# Fitting a minibinder to the helical face of an OsmC family protein

The surface this binder covers, on an OsmC family protein from Flavobacteriaceae, is built mostly from helices and the loops beside them. It has a small hydrophobic patch bordered by polar and charged side chains, many of them positive. The binder, 88 residues long, meets it with its first two helices.

Target sequence: MYTYEVNLKWSDKRKGMLSSPVLPQNIEVATPPEFPKGMEKIWSPEHLFVAAINSCLLTTFLSIAENSRLQFISFESKSTCNVDKINGKHTITEIILQPKLVIHYSQKPERAKHILEMSEKACLISNAIKITIRLEPEIIIEYNLVPLGNSFKNSI

Starting binder sequence: GPEERKREAYAEVRKHAKESEELLDKVRREGPKGEGDRKRIISDLQDLIDYIDVYLKIHDAIFGLPPEDIKRLKKLMKELKELKKALQ

This is the structural model for those sequences.
């Protein structure tokens, strides 16, 4: 059994401090500006929620890509959590994941897209929630890995 | 939701299992039609082996695949690897 412990202390106004016994850095959290007495430029529960899903996509992708021998150059992902008022109630209605994956020219884009789809489907956190998750992947092929003699590592 | 994601995962697994069976049948019936075709078939076989390996190692842990699907995938894994080796 694995346990992940996160502690919270209220600090001031509409903000608090998240910590964990096994983590060296804390995270300040606050009510977002869109809600009464919200605070700007601070992580919100909404940011943390979608960050968990976004980071799960990355870590699951790394595992599946390694297992599938997919060579890639870079991975970035933008994630969005949409909140609307439905029947007088604030509701998280949709999560959108927009990974950008740059692959080696020897790799098949269709295979890379499928591996991203497999990764999103296998994400532990995404499978624990009811909210619809939409995956909108972008695959980019990199052609600029032309060796300059044996200076291959300098061109990346 | 969770139940819908589970159904979608099962459908995906069964789709690639069917693709694997179809590729095996076609290659066994017709064989490669030259060196380029042989290399393409080896690449396709490897892609299917990789997908099945992910399903057996990762998706089963997440969704709990039915025993008949696990048995089907293990059989296909063996057959895909044997055919790939035979073509190399």
């Amino acid at each position: 059994m694995y346990t992940y412990e996160v502690n919270l202390k209220w600090s001031d106004k509409r903000k608090g401090m998240l910590s964990s016994p096994v983590l060296p850095q804390n995270i300040e959290v606050a009510t977002p500006p869109e809600f009464p007495k919200g605070m700007e430029k601070i992580w919100s529960p909404e940011h943390l929620f979608v960050a968990a899903i976004n980071s799960c996509l990355l870590t699951t992708f790394l595992s599946i890509a390694e297992n599938s021998r997919l060579q890639f150059i870079s991975f970035e992902s933008k994630s969005t959590c949409n909140v609307d008022k439905i029947n007088g109630k604030h509701t998280i209605t949709e999560i959108i994941l927009q990974p950008k994956l740059v692959i080696h020219y020897s790799q098949k884009p269709e295979r890379a897209k499928h591996i991203l789809e497999m990764s999103e489907k296998a994400c532990l956190i995404s499978n624990a929630i009811k909210i619809t998750i939409r995956l909108e992947p972008e695959i980019i092929i990199e052609y600029n890995l032309v060796p300059l003699g044996n200076s291959f590592k300098n061109s990346i | 939701g969770p139940e819908e994601r589970k159904r979608e995962a099962y459908a995906e697994v069964r789709k690639h299992a069917k693709e694997s069976e179809e590729l095996l049948d076609k290659v066994r019936r017709e064989g490669p039609k030259g060196e380029g075709d042989r290399k393409r078939i080896i690449s396709d076989l490897q892609d299917l082996i990789d997908y099945i390996d992910v399903y057996l190692k990762i998706h089963d842990a997440i969704f709990g695949l039915p025993p008949e699907d696990i048995k089907r995938l293990k059989k296909l894994m063996k057959e895909l690897k044997e055919l790939k080796k035979a073509l190399q």

Every structure and every verdict on binding here comes from computation, not measurement. Each design is a variant of the running best, which is at first the starting binder.

## The positive rim and the binder's tip

The first design, p.Asp50Arg, reverses a charge on binder helix 2. Asp50 rests against the target's Ser68 and forms a salt bridge with its Arg111. As a variant of the running best, p.Asp50Arg is predicted to be a weaker binder of the target. The model cannot place it reliably, but a likely reason is that an attraction to Arg111 has become a repulsion.

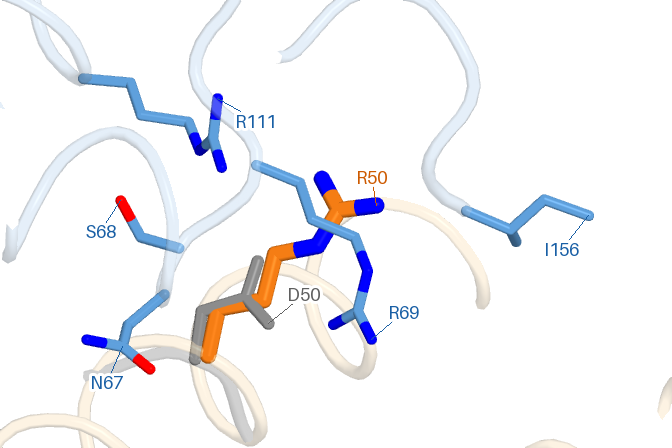
The p.Asp50Arg site near target Asn67, Ser68, Arg69 and Arg111, with the old side chain in gray, the new one in orange and target residues in blue. In every panel, a dashed line is a polar contact in that particular model; the discussion ignores those that don't recur across predictions.

At the binder's N-terminus, p.Gly1Asn replaces a glycine that only grazes target Ile129 and Lys130. With this replacement, the binder is expected to end up binding about as well as before. Asn1 makes a backbone-to-backbone hydrogen bond with Lys130, which may be worth little at a mobile chain end.

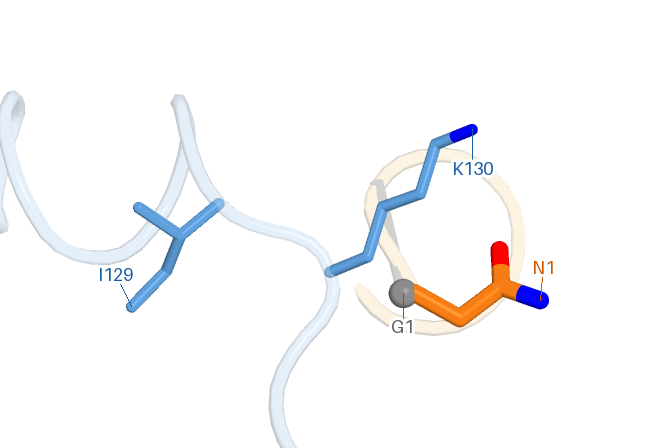
The p.Gly1Asn site with target Ile129 and Lys130.

## Around the target's Lys121 and Asn127

The replacement p.Arg5Gln falls on helix 1. The binder's Arg5 forms a salt bridge with target Glu120, hydrogen bonds to that residue's backbone and to Asn127, and lies against Ser126 and Asn127, close to the like charge of Lys121. Against the target, p.Arg5Gln makes for a far worse binder in the prediction. No dependable bound arrangement emerges. Glutamine can form hydrogen bonds, but presumably lacks the reach and charge to maintain this network.

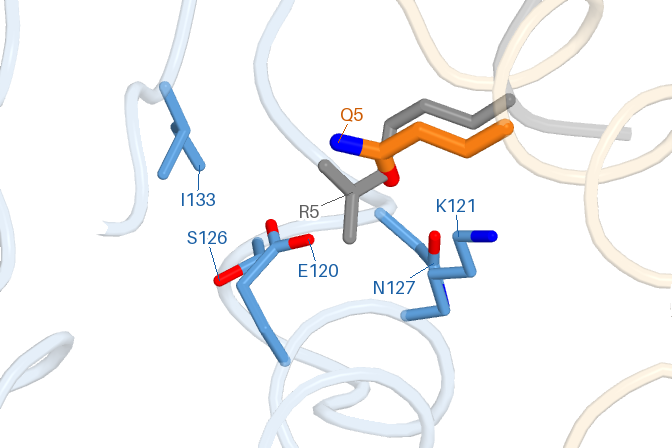
The p.Arg5Gln site with target Glu120, Lys121, Ser126 and Asn127.

On helix 2, p.Ile62Met changes a residue that sits against target Ala122. This variant is modelled as about equal to the running best. Methionine touches Leu124 and Asn127 as well as Ala122, though the cost of ordering a flexible side chain may cancel the extra contact.

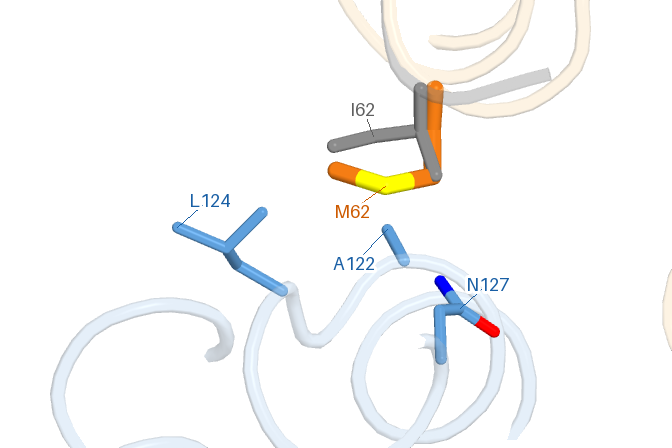
The p.Ile62Met site with target Ala122, Leu124 and Asn127.

With p.Arg5Ala, the side chain linking the binder to target Glu120, Ser126 and Asn127 shrinks to a methyl group. The binder ends up with far worse predicted binding. Its position on the target is uncertain, which fits the idea that the arginine's polar contacts anchor helix 1.

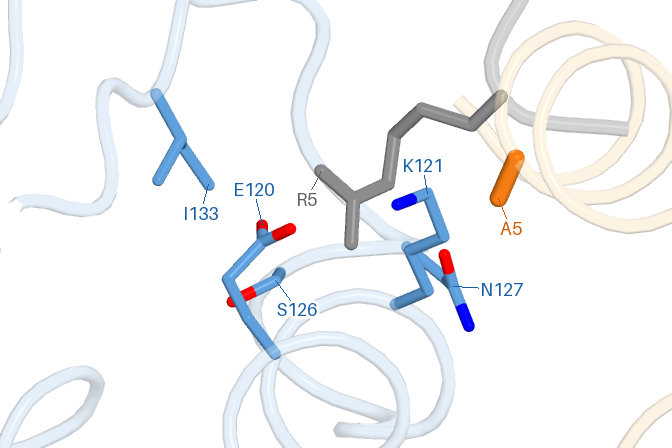
The p.Arg5Ala site with target Glu120, Lys121, Ser126 and Asn127.

The next design combines p.His59Ile and p.Ile62Leu on helix 2, where His59 touches target Met118 and Ile62 touches target Ala122. The pair makes for a worse predicted binder. There is no trustworthy complex to inspect. The new side chains may fit this surface poorly despite being hydrophobic, but neither can be blamed individually.

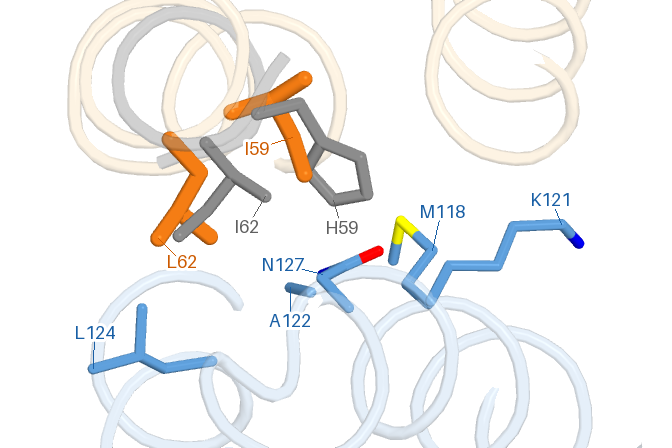
The p.His59Ile and p.Ile62Leu sites with target Met118, Lys121, Ala122, Leu124 and Asn127.

## His114 and the target's hydrophobic patch

On helix 1, p.Glu12Ser shortens a glutamate that leans on target His114 and hydrogen bonds to it. As a variant of the running best, it is predicted to be a far stronger binder, and it is carried forward.

Ser12 has no lasting contact with the target. Elsewhere, however, binder Glu8 now packs against target Lys121, and binder His59 hydrogen bonds to the backbone of target Met118. Perhaps the long, charged glutamate is costly to accommodate and keeps its neighbors from settling. A residue can make a hydrogen bond and still be a net burden.

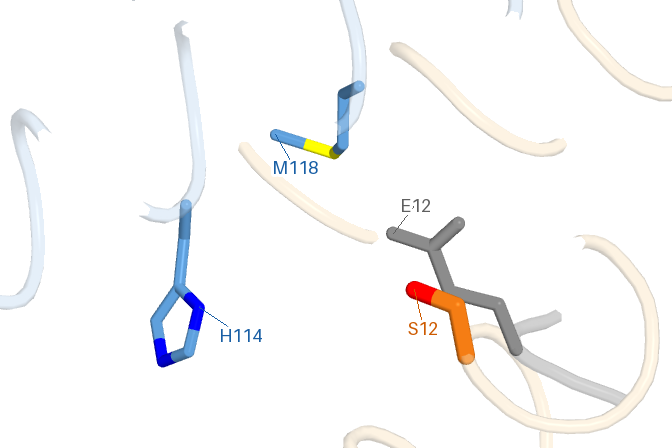
The p.Glu12Ser site with target His114 and Met118.

Two helix 2 replacements come together in p.Ile58Phe and p.Asp60Asn. Ile58 touches target Ile64, while Asp60 has no steady partner on the target. The binder ends up binding better in the model, and both replacements join the running best.

Phe58 spreads across target Ser63, Ile64 and Asn67, and Asn60 stays out of contact. Binder Lys57 gains a hydrogen bond to Asn67, and binder His59 and Ile62 reach target Ala122 and Leu124 respectively, although Glu8 loses its packing against Lys121. The broad aromatic ring plausibly covers the patch more fully, but its effect cannot be separated from that of removing the charge at position 60.

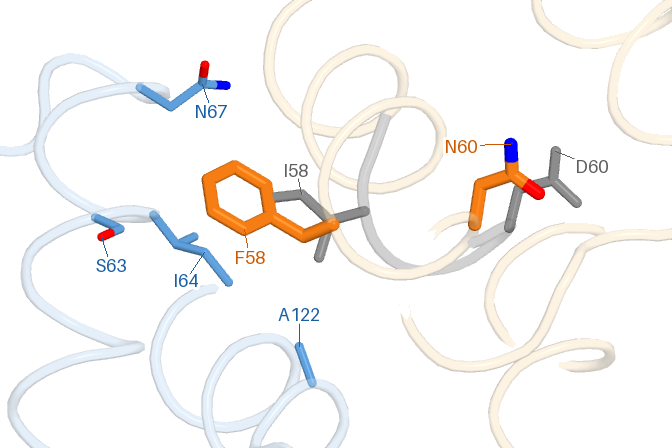
The p.Ile58Phe and p.Asp60Asn sites with target Ser63, Ile64, Asn67 and Ala122.

## The margins of the interface

Now p.Gly1Asn returns alongside p.Glu82Lys. Gly1 brushes target Ile129 and Lys130, and Glu82, on helix 3, has no regular contact with the target. Together they make for an essentially unchanged binder in the prediction. Asn1 again forms its backbone hydrogen bond with Lys130, apparently to little effect, and Lys82 finds no partner.

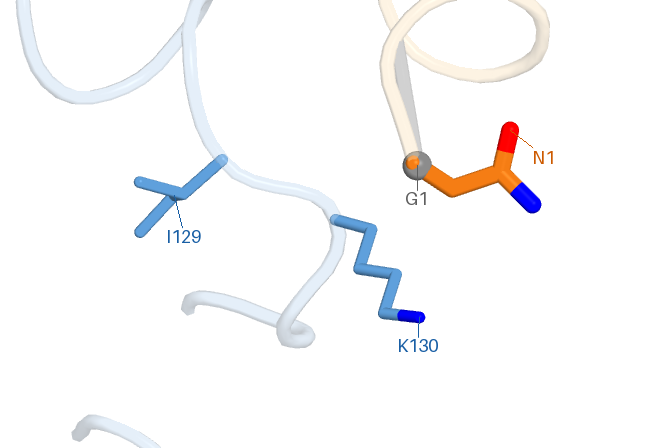
The p.Gly1Asn site in the paired design, with target Ile129 and Lys130.

Also on helix 3, p.Lys75Arg replaces a lysine that does not engage the target. The variant is computed to be about as effective as the running best. Arg75 stays out of contact too, and keeps the same charge, so there is probably little for the target to sense.

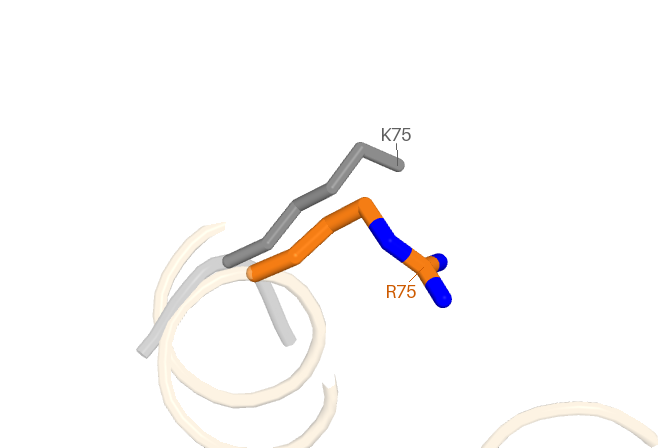
The p.Lys75Arg site, with no target residue close enough to draw.

Next comes p.His16Thr on helix 1. His16 touches and hydrogen bonds to target His114 in the starting design, but has no steady target contact in the running best. With threonine there, the binder is predicted to end up binding better, and this design becomes the running best. Thr16 makes no steady contact either, so the contacts do not explain the gain.

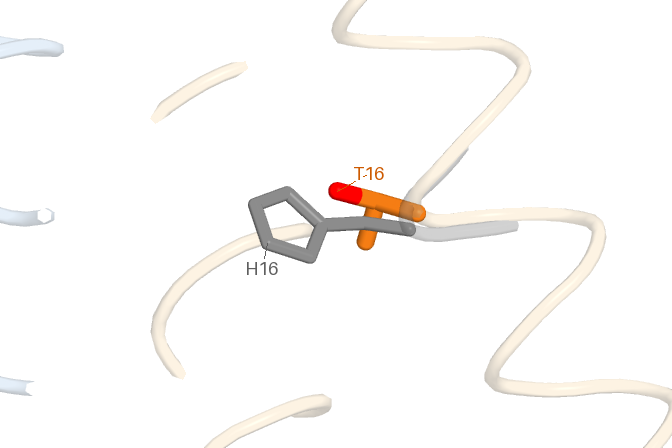
The p.His16Thr site, with no target residue near enough to show.

On the same helix, p.Tyr10Leu exchanges a tyrosine that has no persistent target contact. Against the target, it makes for a binder with much the same predicted strength. Leu10 also stays clear, suggesting that the interface does not depend on this ring.

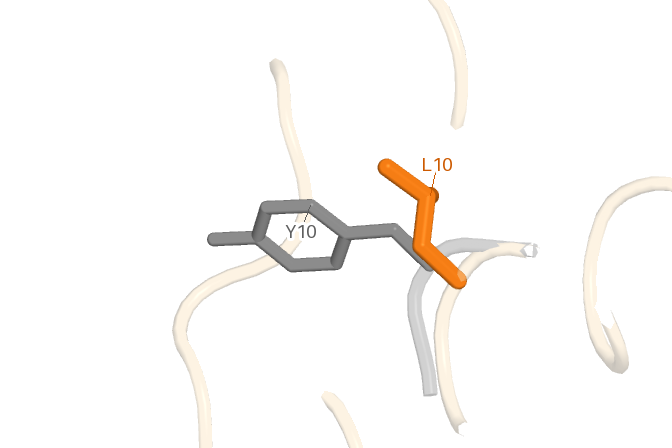
The p.Tyr10Leu site, with no target residue within drawing range.

## From the target's Met118 outward

One design pairs p.His59Tyr with p.Lys75Arg. Binder His59 now lies against target Met118, Lys121 and Ala122 and hydrogen bonds to the Met118 backbone, while Lys75 is out of contact. This variant is expected to bind about as effectively as the running best. Tyr59 packs against the same residues without the hydrogen bond, and Arg75 adds no contact. A ring that fits here may matter more than the bond, which would also suit the earlier result for the pair containing Ile59.

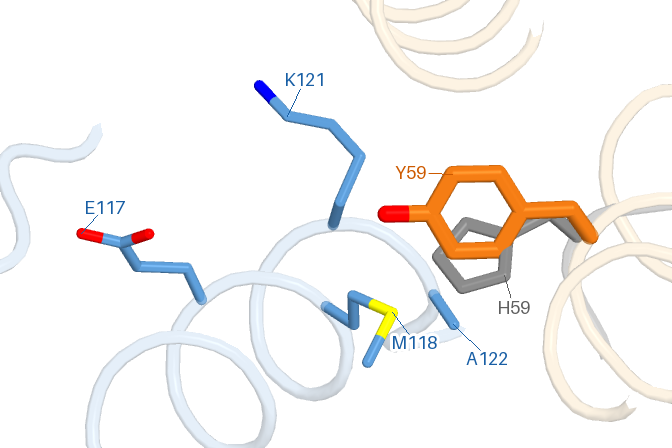
The p.His59Tyr site with target Glu117, Met118, Lys121 and Ala122.

The replacement p.Ser12Ala removes the hydroxyl from a serine that, in the running best, just skims target His114. The modelled binder ends up binding about as well as before. Ala12 has no steady contact, which suggests that the earlier gain comes from losing glutamate more than from anything particular to serine.

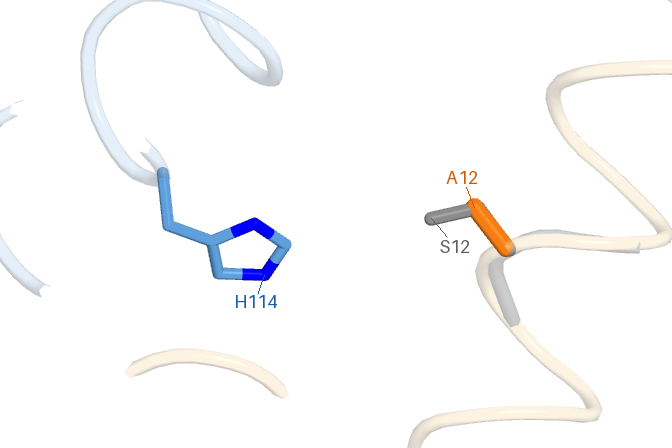
The p.Ser12Ala site with target His114.

Then p.Lys75Arg appears alone again, this time with Thr16 in place and the lysine still off the interface. It makes for a practically unchanged binder by computation. Arginine once more forms no lasting target contact, the probable reason it has so little effect.

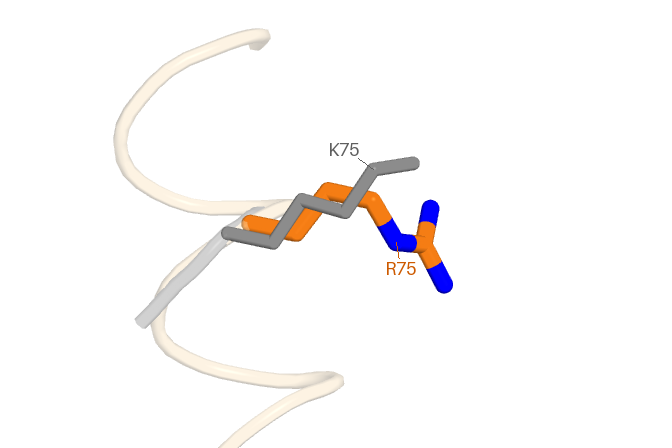
The p.Lys75Arg site, again with no target residue close enough to draw.

## Polar contacts at the target's Lys108 and Glu120

On helix 2, p.Ser43Glu replaces a serine that hydrogen bonds to target Lys108. As a variant of the running best, it is predicted to be a similarly effective binder. Glu43 loses that bond and forms no stable salt bridge in its place. Binder Asp44 and Asp47 already pair with Lys108, which may make another partner unnecessary.

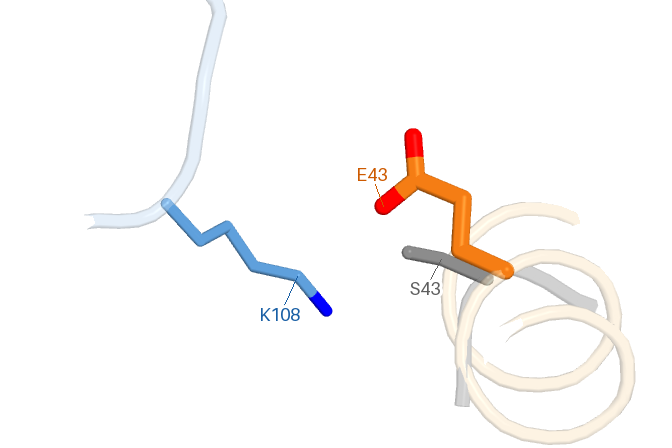
The p.Ser43Glu site with target Lys108.

With p.Arg5Ser, a short polar residue replaces the arginine that bonds to target Glu120 and Asn127 and rests against Lys121 and Ser126. The binder ends up binding worse in the prediction. Ser5 only grazes Lys121 and Asn127, and binder Phe63 loses its packing against both, although Gly1 gains a backbone hydrogen bond to target Lys130. The arginine thus seems to support neighboring contacts as well as its own.

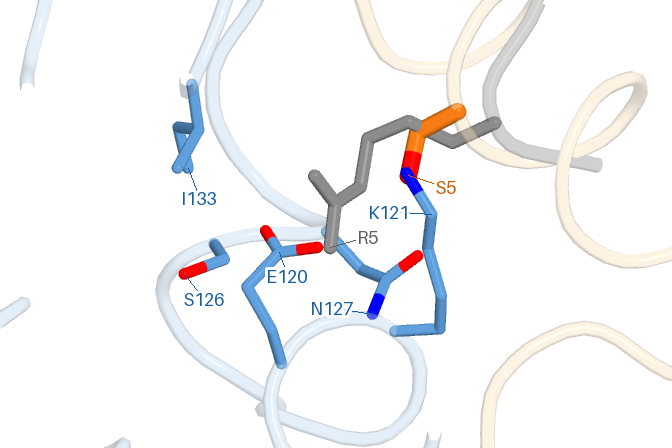
The p.Arg5Ser site with target Glu120, Lys121, Ser126 and Asn127.

## The whole interface

The best design overall carries p.Glu12Ser, p.His16Thr, p.Ile58Phe and p.Asp60Asn. It is predicted to bind far better than the start, with a confidently modelled interface.

Its sequence: GPEERKREAYASVRKTAKESEELLDKVRREGPKGEGDRKRIISDLQDLIDYIDVYLKFHNAIFGLPPEDIKRLKKLMKELKELKKALQ

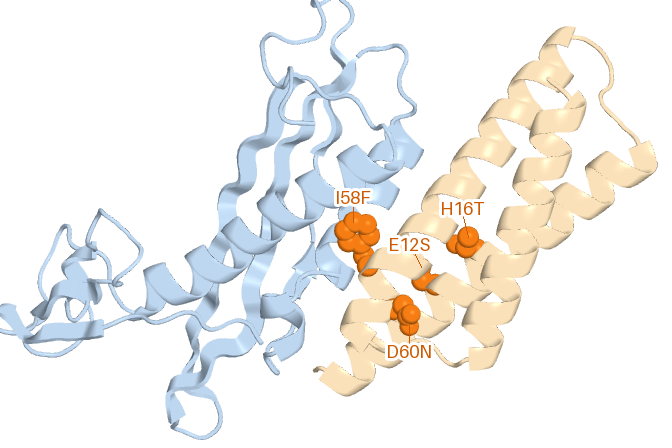
The whole complex, with the target in pale blue, the binder in pale orange and side chains that differ from the start as orange spheres.

The predictions favor a binder with arginine at position 5, reaching target Glu120 and Asn127, and acidic residues at 44, 47 and 50, facing the positive rim of target Lys108, Arg111 and Arg69. Between these polar anchors, binder Tyr51, Val54 and Tyr55 cover target Met118. The favored design also has an aromatic ring at 58 over target Ile64, tested only together with Asn60. Histidine or tyrosine suits position 59, isoleucine or methionine suits 62, and Phe63 lies against target Lys121 and Asn127. Position 12 does best with a small side chain, and threonine is preferred to histidine at 16 for reasons that remain unclear.

The same predictions argue against a shorter, neutral residue at 5, arginine at 50, glutamate at 12, and the combination of Ile59 with Leu62. The replacements tried at the N-terminus and on helix 3 leave expected binding about where it is.